# Reading a nanobody interface with acyl carrier protein

The target was acyl carrier protein from Actinomycetota.

Target sequence: MSELTRQEIFETIRGHLADILEIDPSKISEGSSFSEDLNADSLALIELVEAIEDEFSKGDTTFRIEDDELEDLKTMRDAVDYVVEKLGS

Starting nanobody: DVQLVESGGGLVQPGGSLRLSCAASGFTFSYYTMGWFRQAPGKEREFIGTIAAYTGRAWYAVSEKGRFTISRDNSKNTLYLQMNSLRPEDTAVYYCARLEEGEDGSSDYYWGQGTLVTVSS

Folding the sequences together gives this model.
Amino acid sequence: MSELTRQEIFETIRGHLADILEIDPSKISEGSSFSEDLNADSLALIELVEAIEDEFSKGDTTFRIEDDELEDLKTMRDAVDYVVEKLGS
Amino acid sequence: DVQLVESGGGLVQPGGSLRLSCAASGFTFSYYTMGWFRQAPGKEREFIGTIAAYTGRAWYAVSEKGRFTISRDNSKNTLYLQMNSLRPEDTAVYYCARLEEGEDGSSDYYWGQGTLVTVSS
Repeated sequence: MSELTRQEIFETIRGHLADILEIDPSKISEGSSFSEDLNADSLALIELVEAIEDEFSKGDTTFRIEDDELEDLKTMRDAVDYVVEKLGS
Repeated sequence: DVQLVESGGGLVQPGGSLRLSCAASGFTFSYYTMGWFRQAPGKEREFIGTIAAYTGRAWYAVSEKGRFTISRDNSKNTLYLQMNSLRPEDTAVYYCARLEEGEDGSSDYYWGQGTLVTVSS
């Protein structure tokens, strides 16, 4: 199994978000704002958080996004950077 | 080395069917959204559709509903395009593509070499 790169983490998150929002994944970029560009509501963001936690908590690791950390994640870039940092290099 | 190699193109009669394949290598195929495009002579490259990495759900250009089906087999690192009820207007080079994120945050694609489909009696 290859190590996850930042690009692979981005693609994974983009894929989950596109499914949740029922849009073409190509409509989502790093600079996309969840609320302003993608019109994601609170339920969509909760679903995204759950998908991220499930995807990146495999095996022995527990990956959780706390509510106060969630408030700081405004864009795709924020979410990807957060996951990259939490998983380490 | 990322490689996308399309195959399955050829000459087919109007009303016929054809399945294109795209063999992917050099990356973890299951993480990436993939897509199909085509370019008819003298025209710009035209979007056909994408298929999600996670769910396998496909999204089609409005103009392509009903005749084309995109699928993928992650265990074989292969993307497919099933084309039915082919018409002469479908004559084009068909490209497999991997959805990319550009350095400036814009979307982009990594392109395969293309496979020619000719629909003619």

All structures and outcomes here are computed predictions, untested in the lab.

## Contacts across the CDR loops

The first variant was Y54->F in the nanobody's CDR2 (numbering runs sequentially along each chain), where tyrosine rested against target H16. Predicted binding was essentially unchanged, so the start remained the incumbent, the best design so far and the base for the next swap. Phenylalanine touched target T12, H16 and E55, suggesting that the hydroxyl was dispensable.

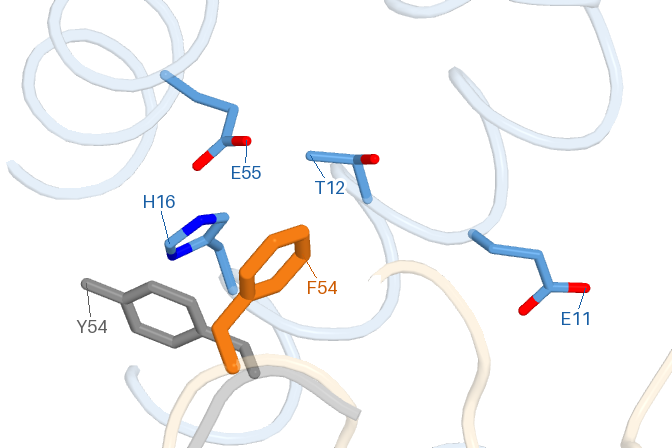
Y54->F, with the old side chain gray, the new one orange, and target E11, T12, H16 and E55 blue. These views use one predicted model apiece and draw its polar contacts as dashes; a bond that most other predictions lack is treated as absent in the text.

E101->D shortened a CDR3 glutamate that lay against target F10, S29 and E30 and hydrogen-bonded to the E30 backbone. The predicted effect was negative, and the nanobody could not be placed reliably. Since the charge was preserved, reach or shape probably mattered.

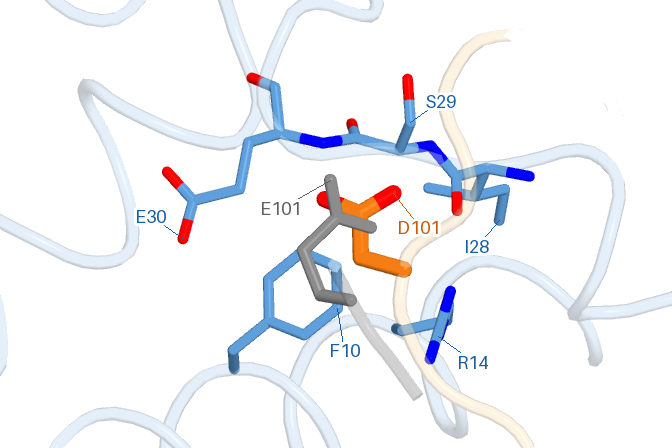
E101->D near target F10, S29 and E30.

In CDR1, T33->F replaced a small threonine that touched target P25. This was predicted to diminish binding. No dependable complex emerged, but the ring may have been too bulky.

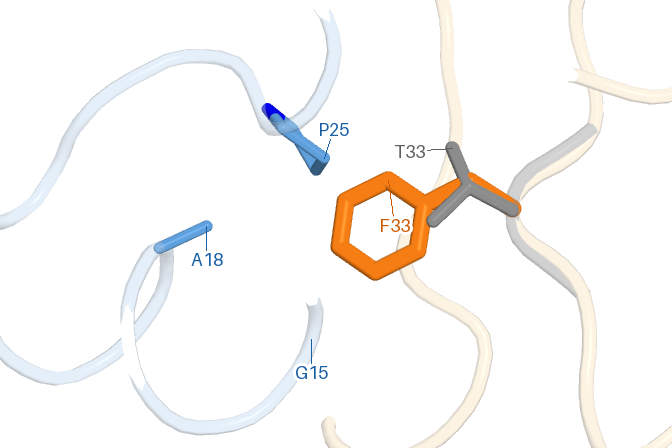
T33->F near target G15, A18 and P25.

T33->K tried a flexible, positive side chain at the same contact with target P25. Its predicted effect was also negative, with the geometry unresolved. Both replacements were larger than threonine, hinting at limited room.

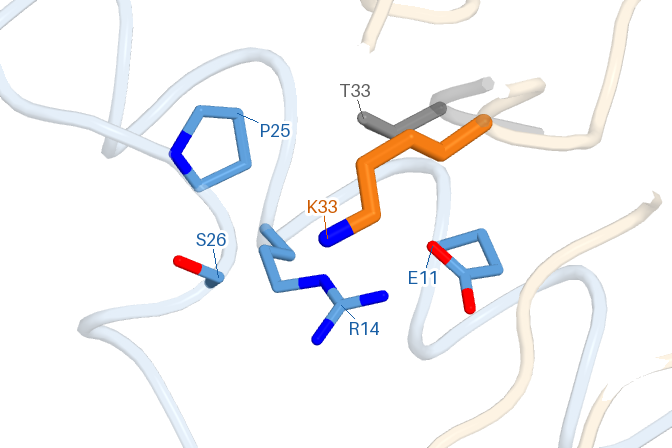
T33->K beside target E11, R14, P25 and S26.

Y32->F removed the hydroxyl from a CDR1 tyrosine lying on the target's helical Q7, E8 and E11. The predicted effect was neutral, and the incumbent stayed. The ring lost E8 but kept Q7 and E11, which apparently sufficed.

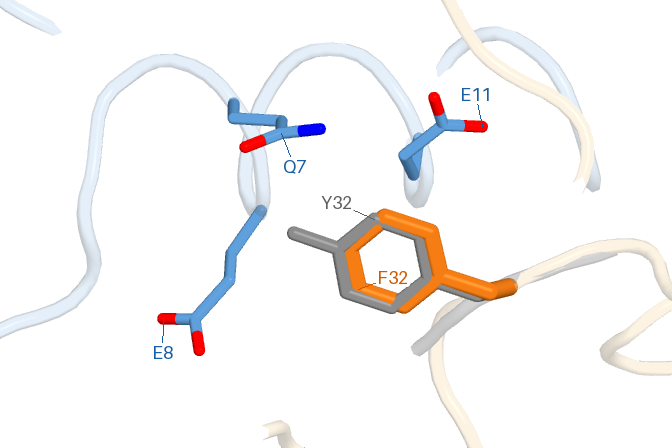
Y32->F beside target Q7, E8 and E11.

R98->N changed a CDR3 arginine that only grazed target Q7. The swap was predicted to diminish binding and left the nanobody's placement uncertain. So faint a contact does not explain the loss.

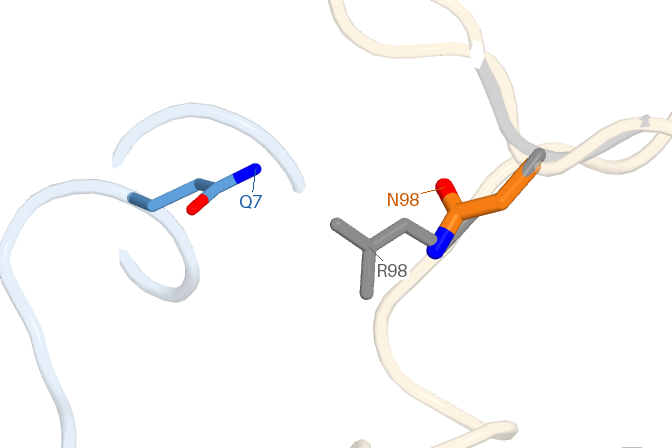
R98->N near target Q7.

Y54->T exchanged the ring against target H16 for a small polar group. The predicted effect was negative, with no trustworthy structure to inspect. Given that phenylalanine was tolerated, the aromatic surface was probably the useful feature.

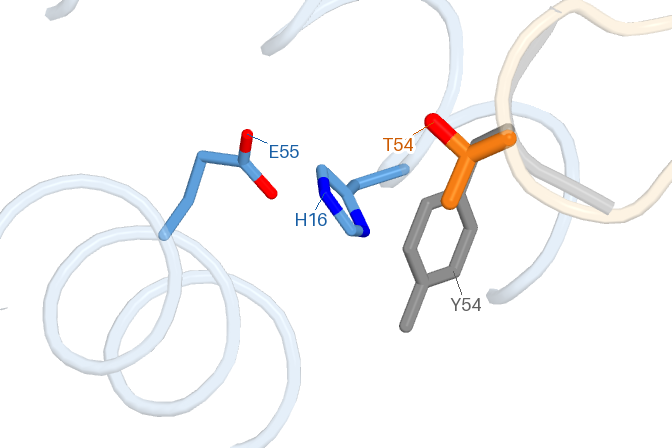
Y54->T near target H16 and E55.

## In and around CDR3

T33->D + E101->V + G102->D altered the threonine on target P25, the glutamate on target F10, S29 and E30, and a glycine with no consistent partner. Together they were predicted to diminish binding, and no clear binding mode appeared. Extra negative charge may have suited this acidic target poorly, but no single swap could be blamed.

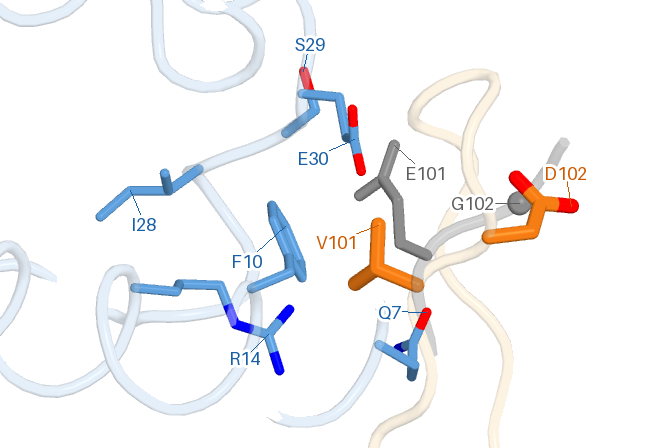
E101->V and G102->D near target Q7, F10, S29 and E30.

G105->L added a side chain where the nanobody's backbone hydrogen-bonded to target S29. The predicted effect was negative, and the complex was poorly defined. Glycine permits backbone shapes that other residues resist, and the loop may have needed one.

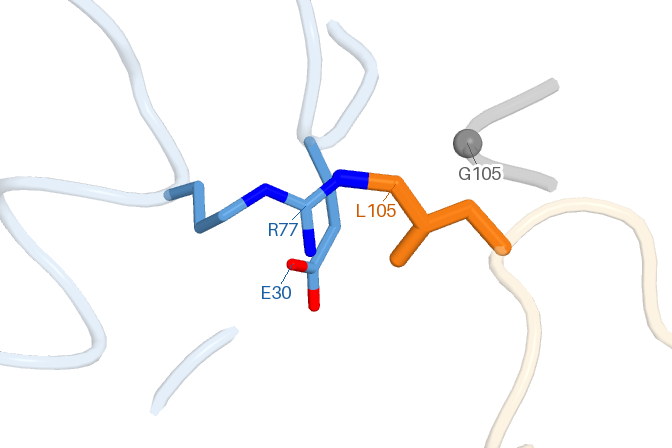
G105->L near target E30 and R77.

R98->Y put a ring in place of the arginine that brushed target Q7. This too was predicted to diminish binding, without a reliable placement. With both asparagine and tyrosine disfavored, arginine perhaps helped shape CDR3.

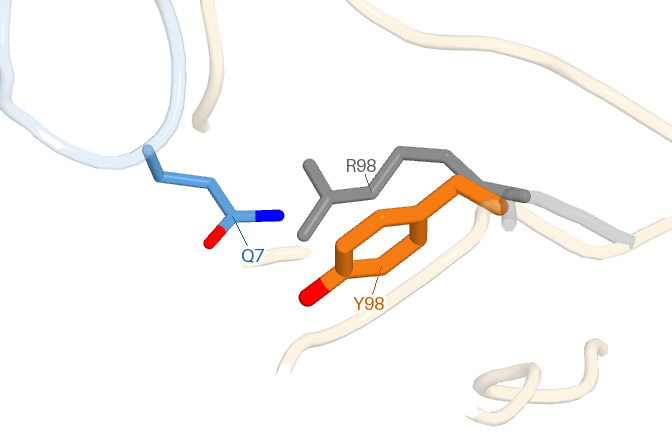
R98->Y beside target Q7.

L99->D introduced an acid where leucine nestled against target R14, P25 and S26. The predicted effect was negative, and the new contacts could not be established. Aspartate might have paired with that arginine, but leucine's nonpolar fit was apparently worth more.

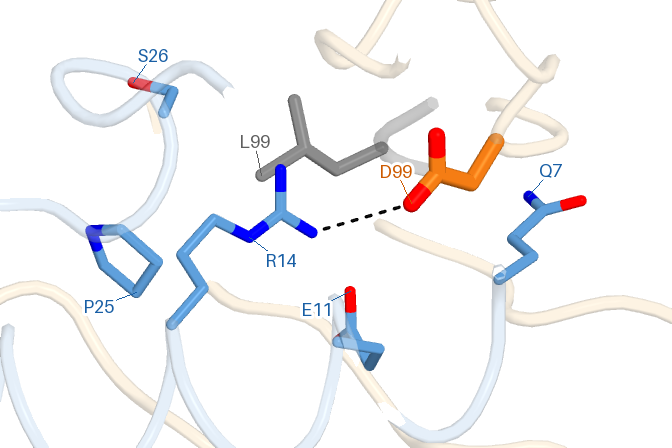
L99->D among target R14, P25 and S26.

E101->H revisited the glutamate touching target F10, S29 and E30. Histidine was predicted to diminish binding and gave no convincing bound arrangement. Like aspartate, it may have been unable to reproduce glutamate's hydrogen bond to the target backbone.

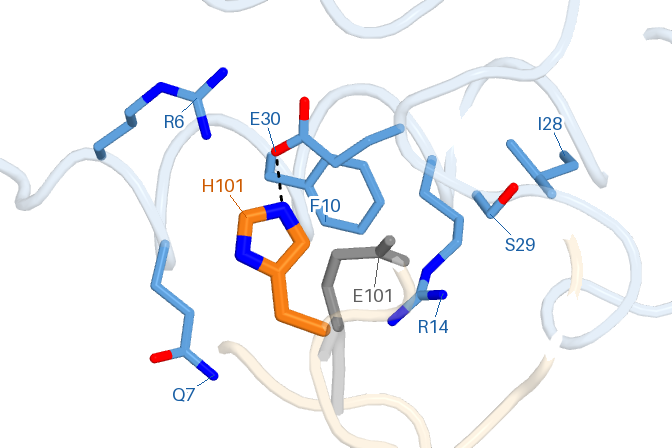
E101->H near target F10, R14, S29 and E30.

## The target's acidic side chains and the patch around P25

T28->R + T55->K + L99->Y spanned all three loops. Nanobody T28 had hydrogen-bonded to target E8, T55 had touched target D19, and L99 had sat against target R14, P25 and S26. The combination was predicted to boost binding and became the incumbent.

The new R28 lay against target E8, formed a salt bridge with it and hydrogen-bonded to the target's E3 backbone. K55 added a salt bridge to its contact with target D19, while Y99 kept only target R14. Elsewhere, nanobody A52, Y54 and E103 picked up target P25, D19 and R6, respectively, and nanobody G105 and S107 lost their hydrogen bonds. Charge pairing plausibly drove the gain, though this variant alone could not separate the swaps.

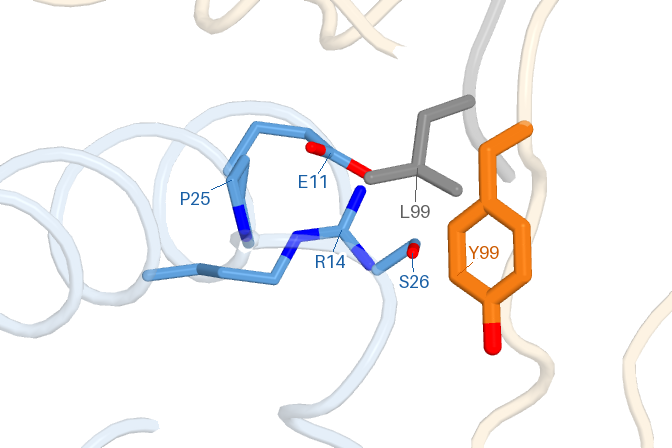
L99->Y among target E11, R14, P25 and S26.

Y99->L returned leucine to the spot where tyrosine touched only target R14, keeping the nanobody's R28 and K55. The predicted effect was strongly positive, and this variant took over as incumbent.

Leucine again met target R14, P25 and S26, and nanobody G105 regained its hydrogen bond to target S29. There were apparent costs: nanobody A52 and E103 lost their new contacts, and nanobody E101 left target S29 and sat near the like-charged target E30. Leucine probably fitted this patch better than the larger tyrosine, whose penalty had been masked by the accompanying swaps.

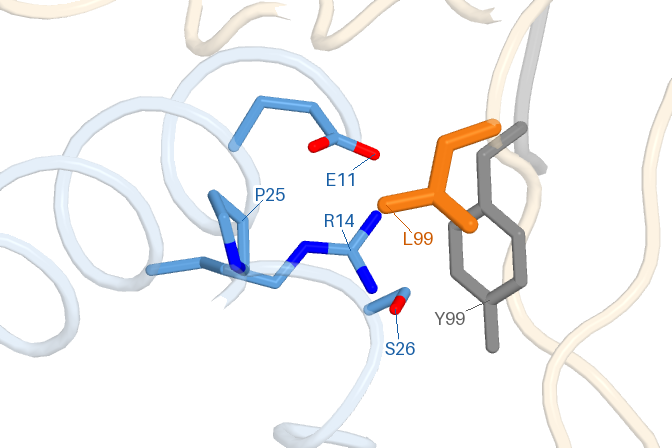
Y99->L among target E11, R14, P25 and S26.

## The CDR3 backbone and the charged contacts

G105->E replaced the glycine whose backbone bonded to target S29. It was predicted to diminish binding, so the incumbent stood. Glutamate found no lasting partner. Nanobody Y32 and A52 gained contact with target E8 and P25, but nanobody T50 lost its hydrogen bond to target D24, and L99 came away from target R14 and P25. As with leucine here, a side chain may have disturbed the loop's shape.

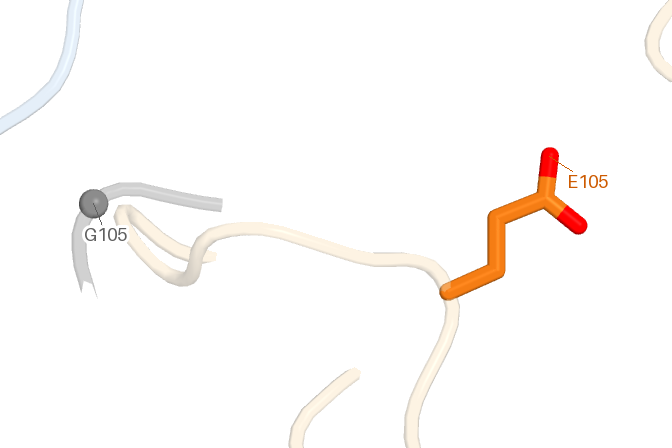
G105->E, with the earlier nanobody overlaid on the variant's pose and no target residue near enough to draw.

R28->Q + K55->E + G105->R changed the arginine bound to target E3 and E8, the lysine paired with target D19, and the glycine bonded to target S29. The predicted effect was strongly negative, and no credible complex was found. Glutamine cannot form a salt bridge, glutamate would likely repel D19, and losing glycine may have strained the loop, but their separate shares remained unknown.

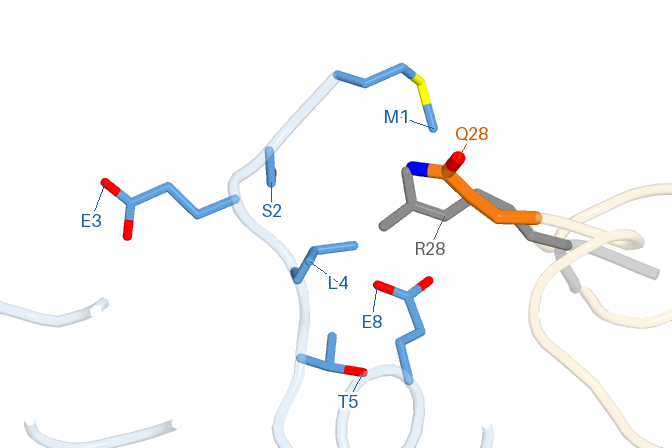
R28->Q near target E3, L4, T5 and E8.

## What this target wants from a binder

The best design was the Y99->L variant, which differed from the start only by T28->R + T55->K. That pair was predicted to boost binding greatly, although neither swap was tried alone and the modelled interface was only moderately confident.

Its sequence: DVQLVESGGGLVQPGGSLRLSCAASGFRFSYYTMGWFRQAPGKEREFIGTIAAYKGRAWYAVSEKGRFTISRDNSKNTLYLQMNSLRPEDTAVYYCARLEEGEDGSSDYYWGQGTLVTVSS

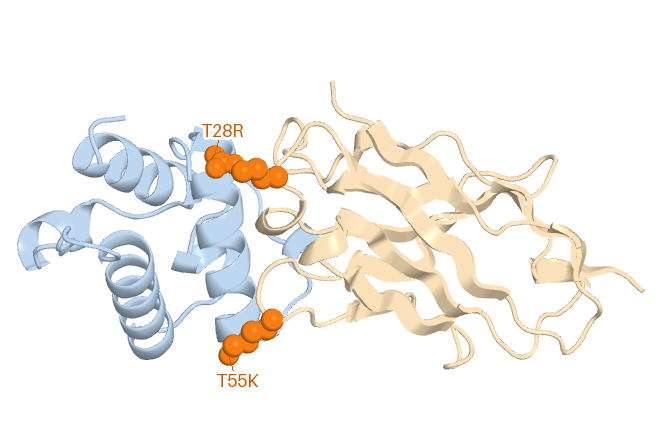
The whole complex, with the target pale blue, the nanobody pale orange, and T28->R and T55->K as orange spheres.

The predictions favored positive side chains at nanobody positions 28 and 55, facing target E8 and D19. They also favored leucine at 99 against target R14, P25 and S26, a small threonine at 33 beside target P25, and an aromatic ring at 54 against target H16. Either tyrosine or phenylalanine served at 32. In CDR3, arginine at 98, glutamate at 101 and glycine at 105 outranked every replacement tried. Nanobody Y31, T50 and W59 also contacted the target but were never varied.

The changes to avoid, by these predictions, were bulk at 33, loss of the ring at 54, aspartate or tyrosine at 99, and a side chain at 105. Positive charge was no general remedy, as lysine at 33 showed: it appeared to help where it had room and an acidic partner within reach.